# Nanobody edits against a bacterial DUF2442 domain-containing protein

Target, a bacterial DUF2442 domain-containing protein: MPDVTGVECLENHRLALTFEDGARRELDVTELVPFDGVFAPLRNQDYFRSVRVNSDIGTIVWPNGADFCPDVLYERSRPMGAAHAQTAGGAAARP

Starting nanobody (the binder), numbered sequentially like the target: QVKLEESGGGLVQAGGSLRLSCAASGSTSYIRYMGWFRQAPGKEREFVADINTYNDNKYYADSVKGRFTIYRDNYKNTVYLQMNSLKPEDTAVYYCNAIDPLYRERYWGQGTQVTVSS

Modelled complex:
Amino acid sequence: MPDVTGVECLENHRLALTFEDGARRELDVTELVPFDGVFAPLRNQDYFRSVRVNSDIGTIVWPNGADFCPDVLYERSRPMGAAHAQTAGGAAARP
Amino acid sequence: QVKLEESGGGLVQAGGSLRLSCAASGSTSYIRYMGWFRQAPGKEREFVADINTYNDNKYYADSVKGRFTIYRDNYKNTVYLQMNSLKPEDTAVYYCNAIDPLYRERYWGQGTQVTVSS
Repeated sequence: MPDVTGVECLENHRLALTFEDGARRELDVTELVPFDGVFAPLRNQDYFRSVRVNSDIGTIVWPNGADFCPDVLYERSRPMGAAHAQTAGGAAARP
Repeated sequence: QVKLEESGGGLVQAGGSLRLSCAASGSTSYIRYMGWFRQAPGKEREFVADINTYNDNKYYADSVKGRFTIYRDNYKNTVYLQMNSLKPEDTAVYYCNAIDPLYRERYWGQGTQVTVSS
């Protein structure tokens, strides 16, 4: 499974993910885990938006250390639609 | 399907220790989180501790930090809760919980009673 190299918060609890193979995919985190236990802080939108990629482990992480295996992120996400794919095209021109 | 089987509950005096076990069987390959919740009579079920089964990160409710330790066996399908310095407030039914985010499944054990007497 390719590593995650980018994350962008969409509305609510949805994320757009960029994988190392160039794939752009989206998912709804509420469909992966219940928001209790280690994931309880995700109920707060400001906290949810603090997600970052940890490049050492190739996945997304929140400040309390909650993360997901990249295989779960890839298998449960969907390819982004044409409108979102259009915004990703400009990045390929960068040195 | 996943089946969770708890054991290790019982009666103990305050200040004592117990170790709970939760064995997972069945289609366990994609369980990524296992942990413990507890429910005292007349109260809502509350989070106690959980462990990521893929990187062993551990999380604890504030009320149990420093007293309880969650860990996994070499088999990775069994999770333990070492409960030290037990207090009467820890009296509850303890439920094992497992989450498979790949198939959107959540499983609960039958519960094991822990009773702490003063």

All structures here were modeled, and every effect on binding is a prediction rather than a measurement.

## The CDR3 and CDR1 loops

Step 1 put threonine in place of the binder's Ile99, a CDR3 residue that packed against the target's Pro34. The variant ranked worse than the starting design. It had no reliable pose, but a smaller, polar side chain was probably a poorer partner for the nonpolar proline ring.

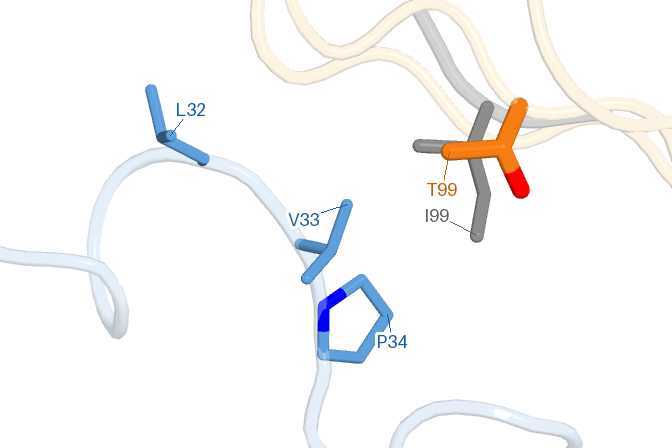
Threonine (orange) in place of Ile99 (gray), with target residues Leu32, Val33 and Pro34 in blue. Throughout, dashed lines are the polar contacts of just the one model drawn; the description keeps to bonds found in a majority of the models.

Step 2 placed glycine at Pro101 and alanine at Leu102, both in CDR3. The proline had rested on the target's Leu32 and Val72, while the leucine lay against Glu75 and Arg76 and hydrogen-bonded to Arg76 through its backbone. The calculation strongly disfavored the pair. The binder could not be placed with confidence. Lost nonpolar surface and a more flexible loop were both plausible causes.

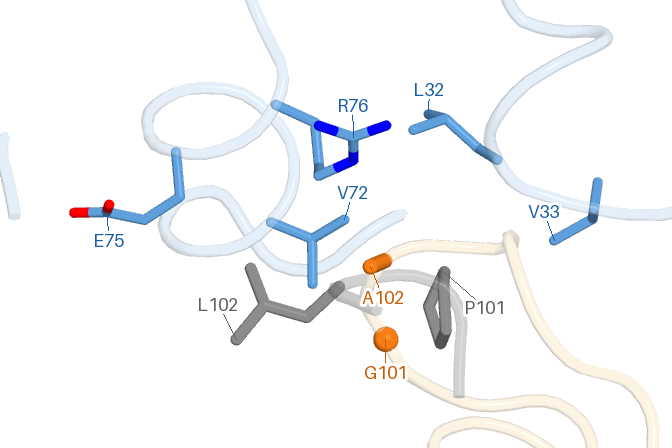
Glycine and alanine in place of Pro101 and Leu102, overlaid on the earlier pose near target Leu32, Val72, Glu75 and Arg76.

Step 3 combined arginine in place of Tyr33 (CDR1) with valine in place of Arg104 (CDR3). The tyrosine had packed on the target's Val33 and Phe39 and formed a hydrogen bond to the Asp67 backbone, and Arg104 had touched the target's Glu31. This was computed to be unfavorable. The pose was uncertain. A charge may have suited the nonpolar Val33 and Phe39 poorly, although the two edits could not be separated.

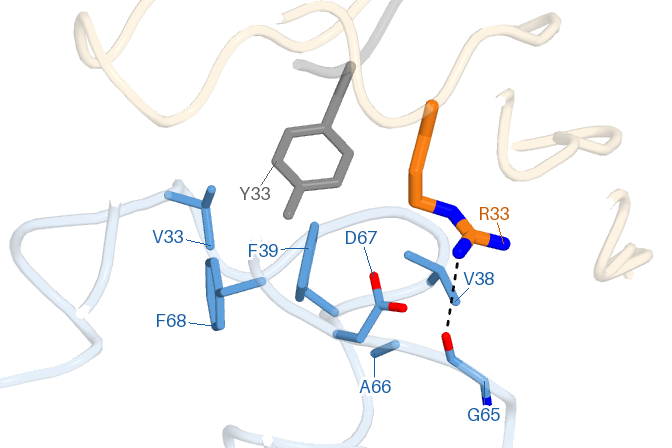
Arginine in place of Tyr33, with target Val33, Phe39 and Asp67.

In step 4, threonine in place of Ile99 was accompanied by glycine in place of Arg104, altering the side chains that met the target's Pro34 and Glu31, respectively. The combination ranked worse and gave no dependable pose. Since the threonine had been unfavorable alone, the result said little about the glycine.

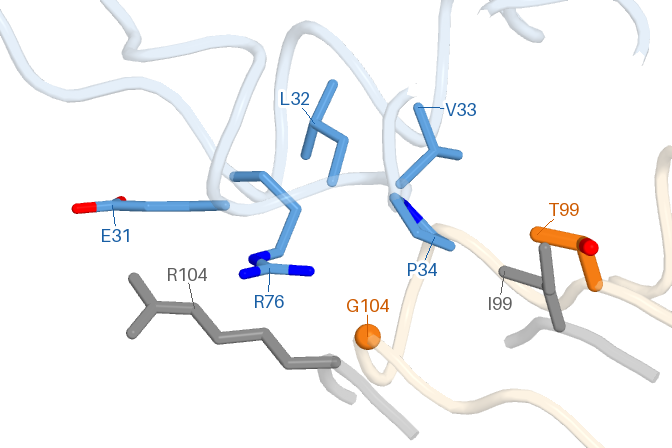
Glycine in place of Arg104 and threonine in place of Ile99, near target Glu31, Leu32 and Pro34.

Step 5 introduced valine in place of Tyr33, the binder's contact with target Val33, Phe39 and the Asp67 backbone. It was computed to be highly unfavorable. No convincing complex emerged. Valine, though hydrophobic, was probably too short to cover the same surface, and its side chain could not form a hydrogen bond.

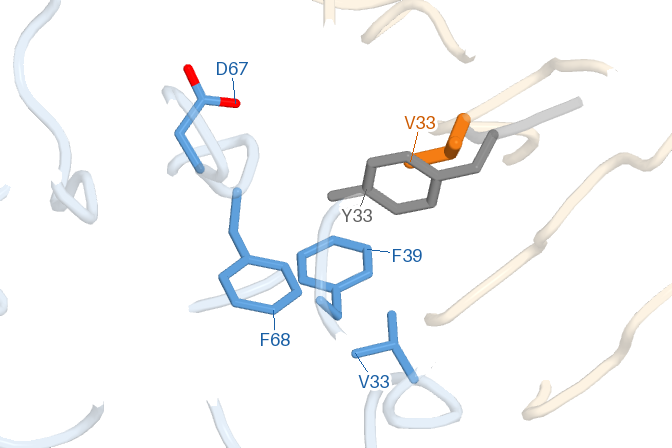
Valine in place of Tyr33, with target Val33, Phe39, Asp67 and Phe68.

## CDR2 and the surface around target Asp67

Step 6 paired lysine in place of Asn52 (CDR2), which only grazed the target's Asp67, with isoleucine in place of Pro101, which sat on target Leu32 and Val72. The variant ranked far worse, and its pose was unresolved. Isoleucine kept the nonpolar character but not the backbone constraint of proline, which may have mattered. The longer lysine could also have been responsible.

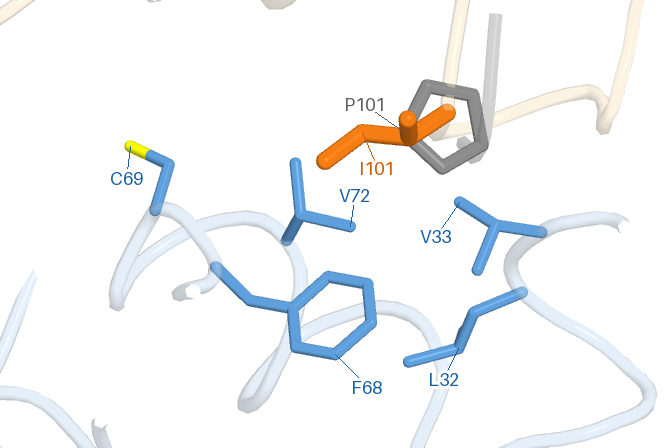
Isoleucine in place of Pro101, near target Leu32, Cys69 and Val72.

Step 7 used leucine in place of Tyr33 and phenylalanine in place of Tyr59 (CDR2). The first tyrosine had engaged the target's Val33, Phe39 and Asp67, and the second had packed on its Val38 and Asn64. Together the edits were strongly disfavored by the calculation. There was no trustworthy pose to inspect. The earlier valine result cast suspicion on position 33, but this step did not isolate it.

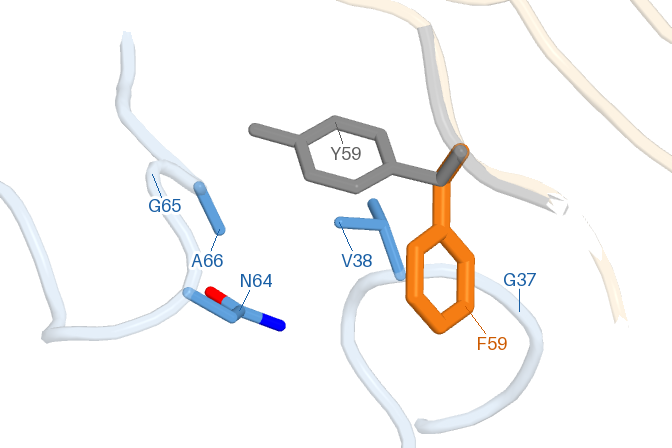
Phenylalanine in place of Tyr59, overlaid on the earlier pose near target Val38, Asn64, Gly65 and Ala66.

Step 8 made a single CDR1 edit, lysine in place of Arg32, whose side chain formed a salt bridge with the target's Asp71. The design ranked far worse, with no well-defined pose. Positive charge alone was apparently insufficient. The reach of arginine, or the paired hydrogen bonds its guanidinium group can offer a carboxylate, may have been needed.

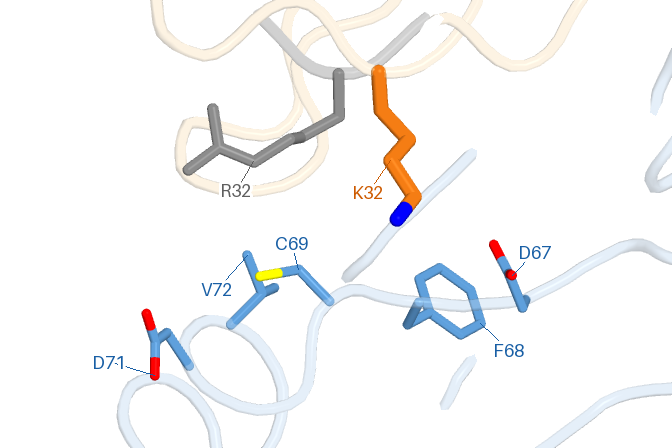
Lysine in place of Arg32, with target Asp67, Cys69 and Asp71.

In step 9, phenylalanine stood in place of Tyr59, the binder residue against target Val38 and Asn64, with no other edit. The calculation favored it, and it became the working design. The ring stayed on Val38 and now met Gly65 and Ala66 instead of Asn64. Without the hydroxyl, it probably sat more comfortably on these small, nonpolar residues. This also pointed to the leucine as the likely liability in step 7.

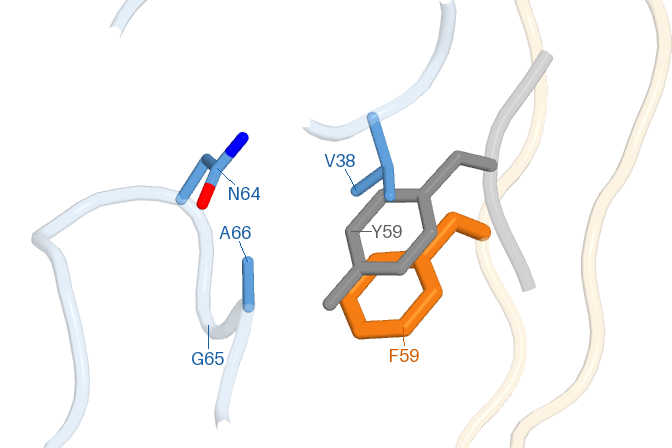
Phenylalanine in place of Tyr59, with target Val38, Asn64, Gly65 and Ala66.

Step 10 added lysine in place of Asn57 (CDR2) and glycine in place of Arg104. In the working design, the asparagine had hydrogen-bonded to the target's Asp67, and the arginine had packed on Glu31. The variant ranked better, and both edits were carried forward. Lys57 formed a salt bridge with Asp67 and a hydrogen bond to the target's Gly65 backbone, while Gly104 only brushed Glu31, Leu32 and Arg76. The binder's framework residue Phe47 also gained contact with target Val38. The new charge pair was a plausible source of the gain, but neither edit was tested alone.

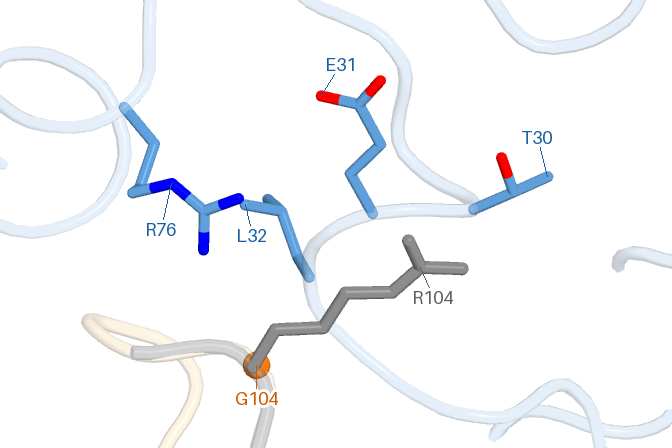
Glycine in place of Arg104, near target Glu31, Leu32 and Arg76.

## The target's Pro34 region and the helix bearing Val72

Step 11 put tryptophan in place of Ile99, over the target's Pro34. This was computed to be very unfavorable relative to the working design. The tryptophan packed on target Leu32, Val33 and Pro34 and hydrogen-bonded to the Leu32 backbone, but the binder's Pro101 lost its own contact with Leu32. The bulky ring may have crowded CDR3. Taken with the threonine result, this suggested a site suited to a medium-sized hydrophobic residue.

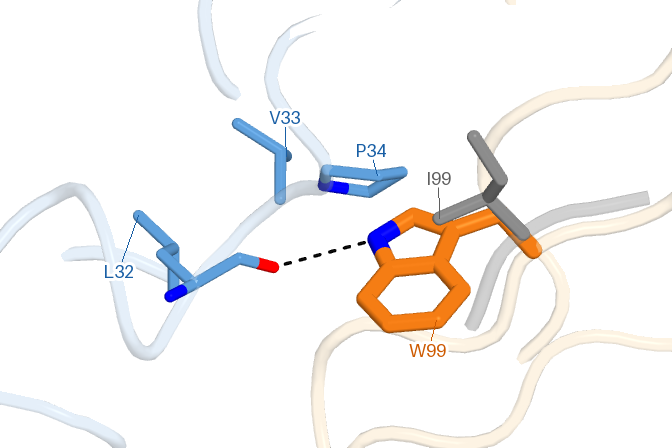
Tryptophan in place of Ile99, with target Leu32, Val33 and Pro34.

Step 12 placed arginine at Lys57 and lysine at Arg106 (CDR3). Lys57 had bonded to the target's Gly65 backbone and Asp67, while Arg106 had packed on Pro34 and formed a salt bridge with Asp36. The pair ranked far worse. All of these interactions persisted, and Arg57 added packing on Gly65, so the contacts did not explain the result.

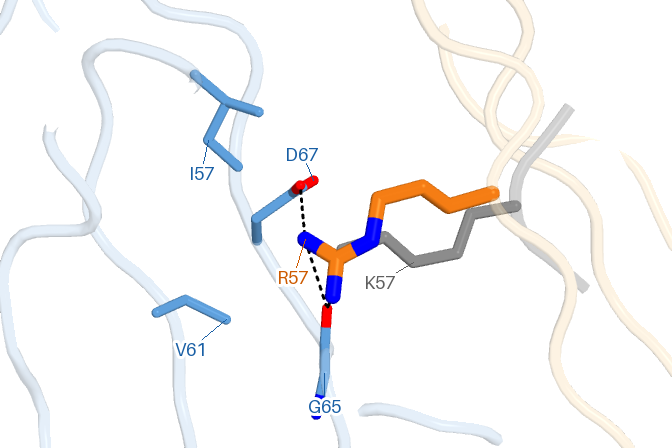
Arginine in place of Lys57, with target Gly65 and Asp67.

Step 13 introduced phenylalanine in place of both Leu102 and Tyr103 in CDR3. In the working design, the leucine lay on the target's Val72 and Glu75 with a backbone hydrogen bond to Arg76, which the tyrosine scarcely reached. The edits were computed to be favorable and were both retained. Phe102 kept the leucine's contacts and extended to target Asp71, whereas Phe103 remained marginal. Elsewhere, the binder's Lys57 gained packing on Gly65 and its Tyr54 lost packing on Asp67. Broader coverage of the helix by Phe102 was a reasonable explanation, though its effect was not isolated.

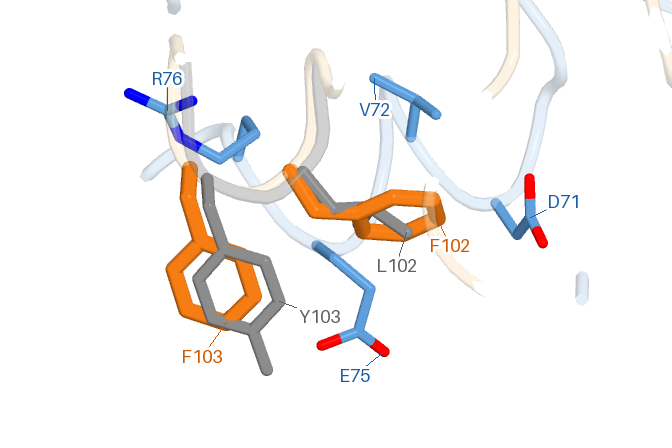
Phenylalanines in place of Leu102 and Tyr103, with target Asp71, Val72, Glu75 and Arg76.

## Residues facing target Val38, Phe39, Val72 and Asp67

Step 14 put glycine in place of Phe59, whose ring covered the target's Val38, Gly65 and Ala66. The calculation disfavored this by a wide margin. The model no longer settled on a clear pose. The ring itself therefore seemed important, even though the original hydroxyl had been dispensable.

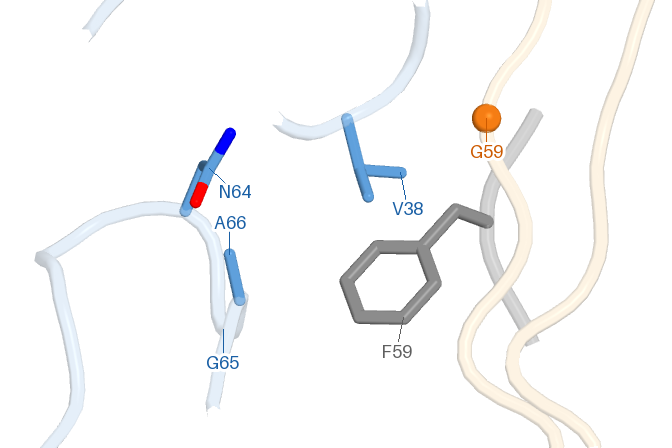
Glycine in place of Phe59, with target Val38, Gly65 and Ala66.

In step 15, leucine in place of Tyr33 was the only edit, again at the contact with target Val33, Phe39 and the Asp67 backbone. It ranked far worse than the working design and yielded no reliable pose. Like valine and arginine, leucine lacked tyrosine's combination of a flat ring and a hydroxyl, which probably allowed packing and hydrogen bonding at once.

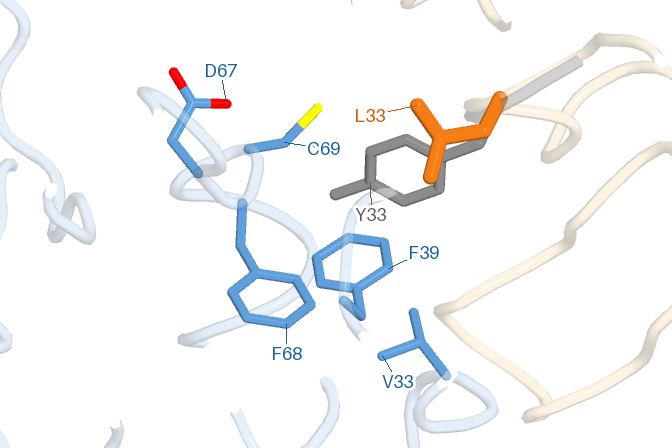
Leucine in place of Tyr33, overlaid on the earlier pose near target Val33, Phe39 and Asp67.

Step 16 introduced glutamate in place of Pro101, which packed on the target's Leu32 and Val72 and, in the working design, made a backbone hydrogen bond to Arg76. The edit was computed to be strongly unfavorable. The pose shifted, with Glu101 touching target Cys69 and Val72 and hydrogen-bonding to the Cys69 backbone. The binder's Arg32 left Asp71 for a salt bridge with Asp67 and contact with Phe68. Its Tyr33 traded Val33 for Val38, and its framework Phe37 lost Asp36. Proline probably supplied both a compact nonpolar contact and a fixed loop shape, a combination that glycine, isoleucine and glutamate all lacked.

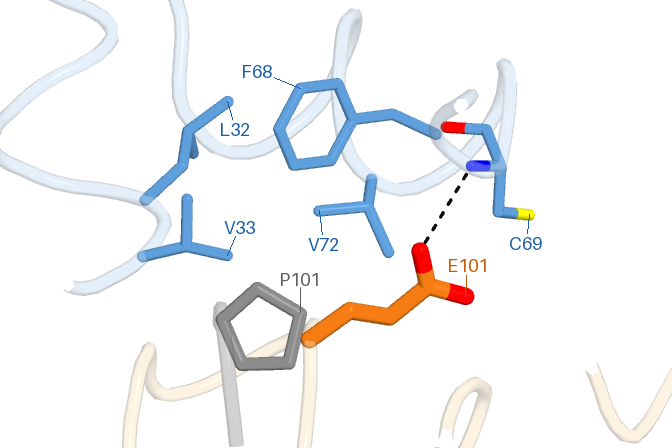
Glutamate in place of Pro101, near target Leu32, Cys69 and Val72.

Step 17 put serine in place of Asn52, which had only a fleeting contact with the target's Asp67. The variant ranked about the same, and the working design was left unchanged. Ser52 made no consistent contact with the target, and packing of the binder's Arg32 on Cys69 and of Lys57 on Gly65 was lost. These contacts apparently contributed little.

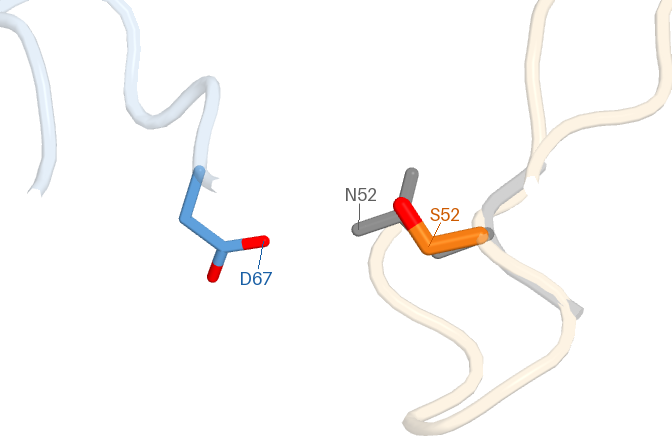
Serine in place of Asn52, with target Asp67.

## The resulting complex

The best design was that of step 13, carrying Lys57, Phe59, Phe102, Phe103 and Gly104. It ranked far better than the start, and its interface was predicted with confidence. In its final model, Lys57 held the target's Gly65, but the salt bridge to Asp67 was not evident and should be regarded as uncertain.

Final sequence: QVKLEESGGGLVQAGGSLRLSCAASGSTSYIRYMGWFRQAPGKEREFVADINTYNDKKFYADSVKGRFTIYRDNYKNTVYLQMNSLKPEDTAVYYCNAIDPFFGERYWGQGTQVTVSS

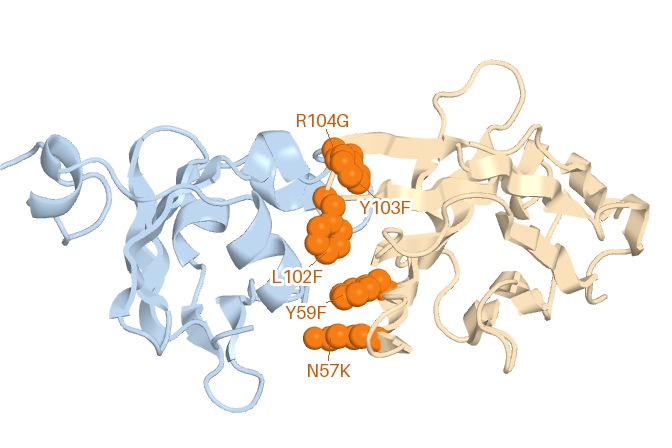
The final complex, with the target in pale blue, the binder in pale orange and side chains that differ from the start as orange spheres.

## What the target wants from a binder

The predictions favored closely fitted nonpolar side chains bordered by basic ones. On the binder, they called for tyrosine at 33 against target Val33, Phe39 and the Asp67 backbone, and for phenylalanine at 59 over Val38, Gly65 and Ala66. In CDR3 they favored a medium-sized hydrophobic residue at 99 on Pro34 and proline at 101 on Leu32 and Val72. A large hydrophobic residue at 102 appeared to suit the helix bearing Val72, although the evidence came from paired edits.

The target's acidic residues were best met by the binder's Arg32 at Asp71 and, less certainly, by Arg106 at Asp36 and Lys57 near Gly65 and Asp67. The binder's Tyr54 hydrogen-bonded to Asp67, and its framework Phe37 and Phe47 covered the loop at Asp36 and Gly37, but these three were never varied. Position 52 tolerated serine, and 103 and 104 needed little target contact.

The calculations argued against removing the rings at 33, 59 or 101, and against a small polar or very bulky residue at 99. They also cautioned against treating lysine and arginine as interchangeable, or assuming that added contacts would improve predicted binding.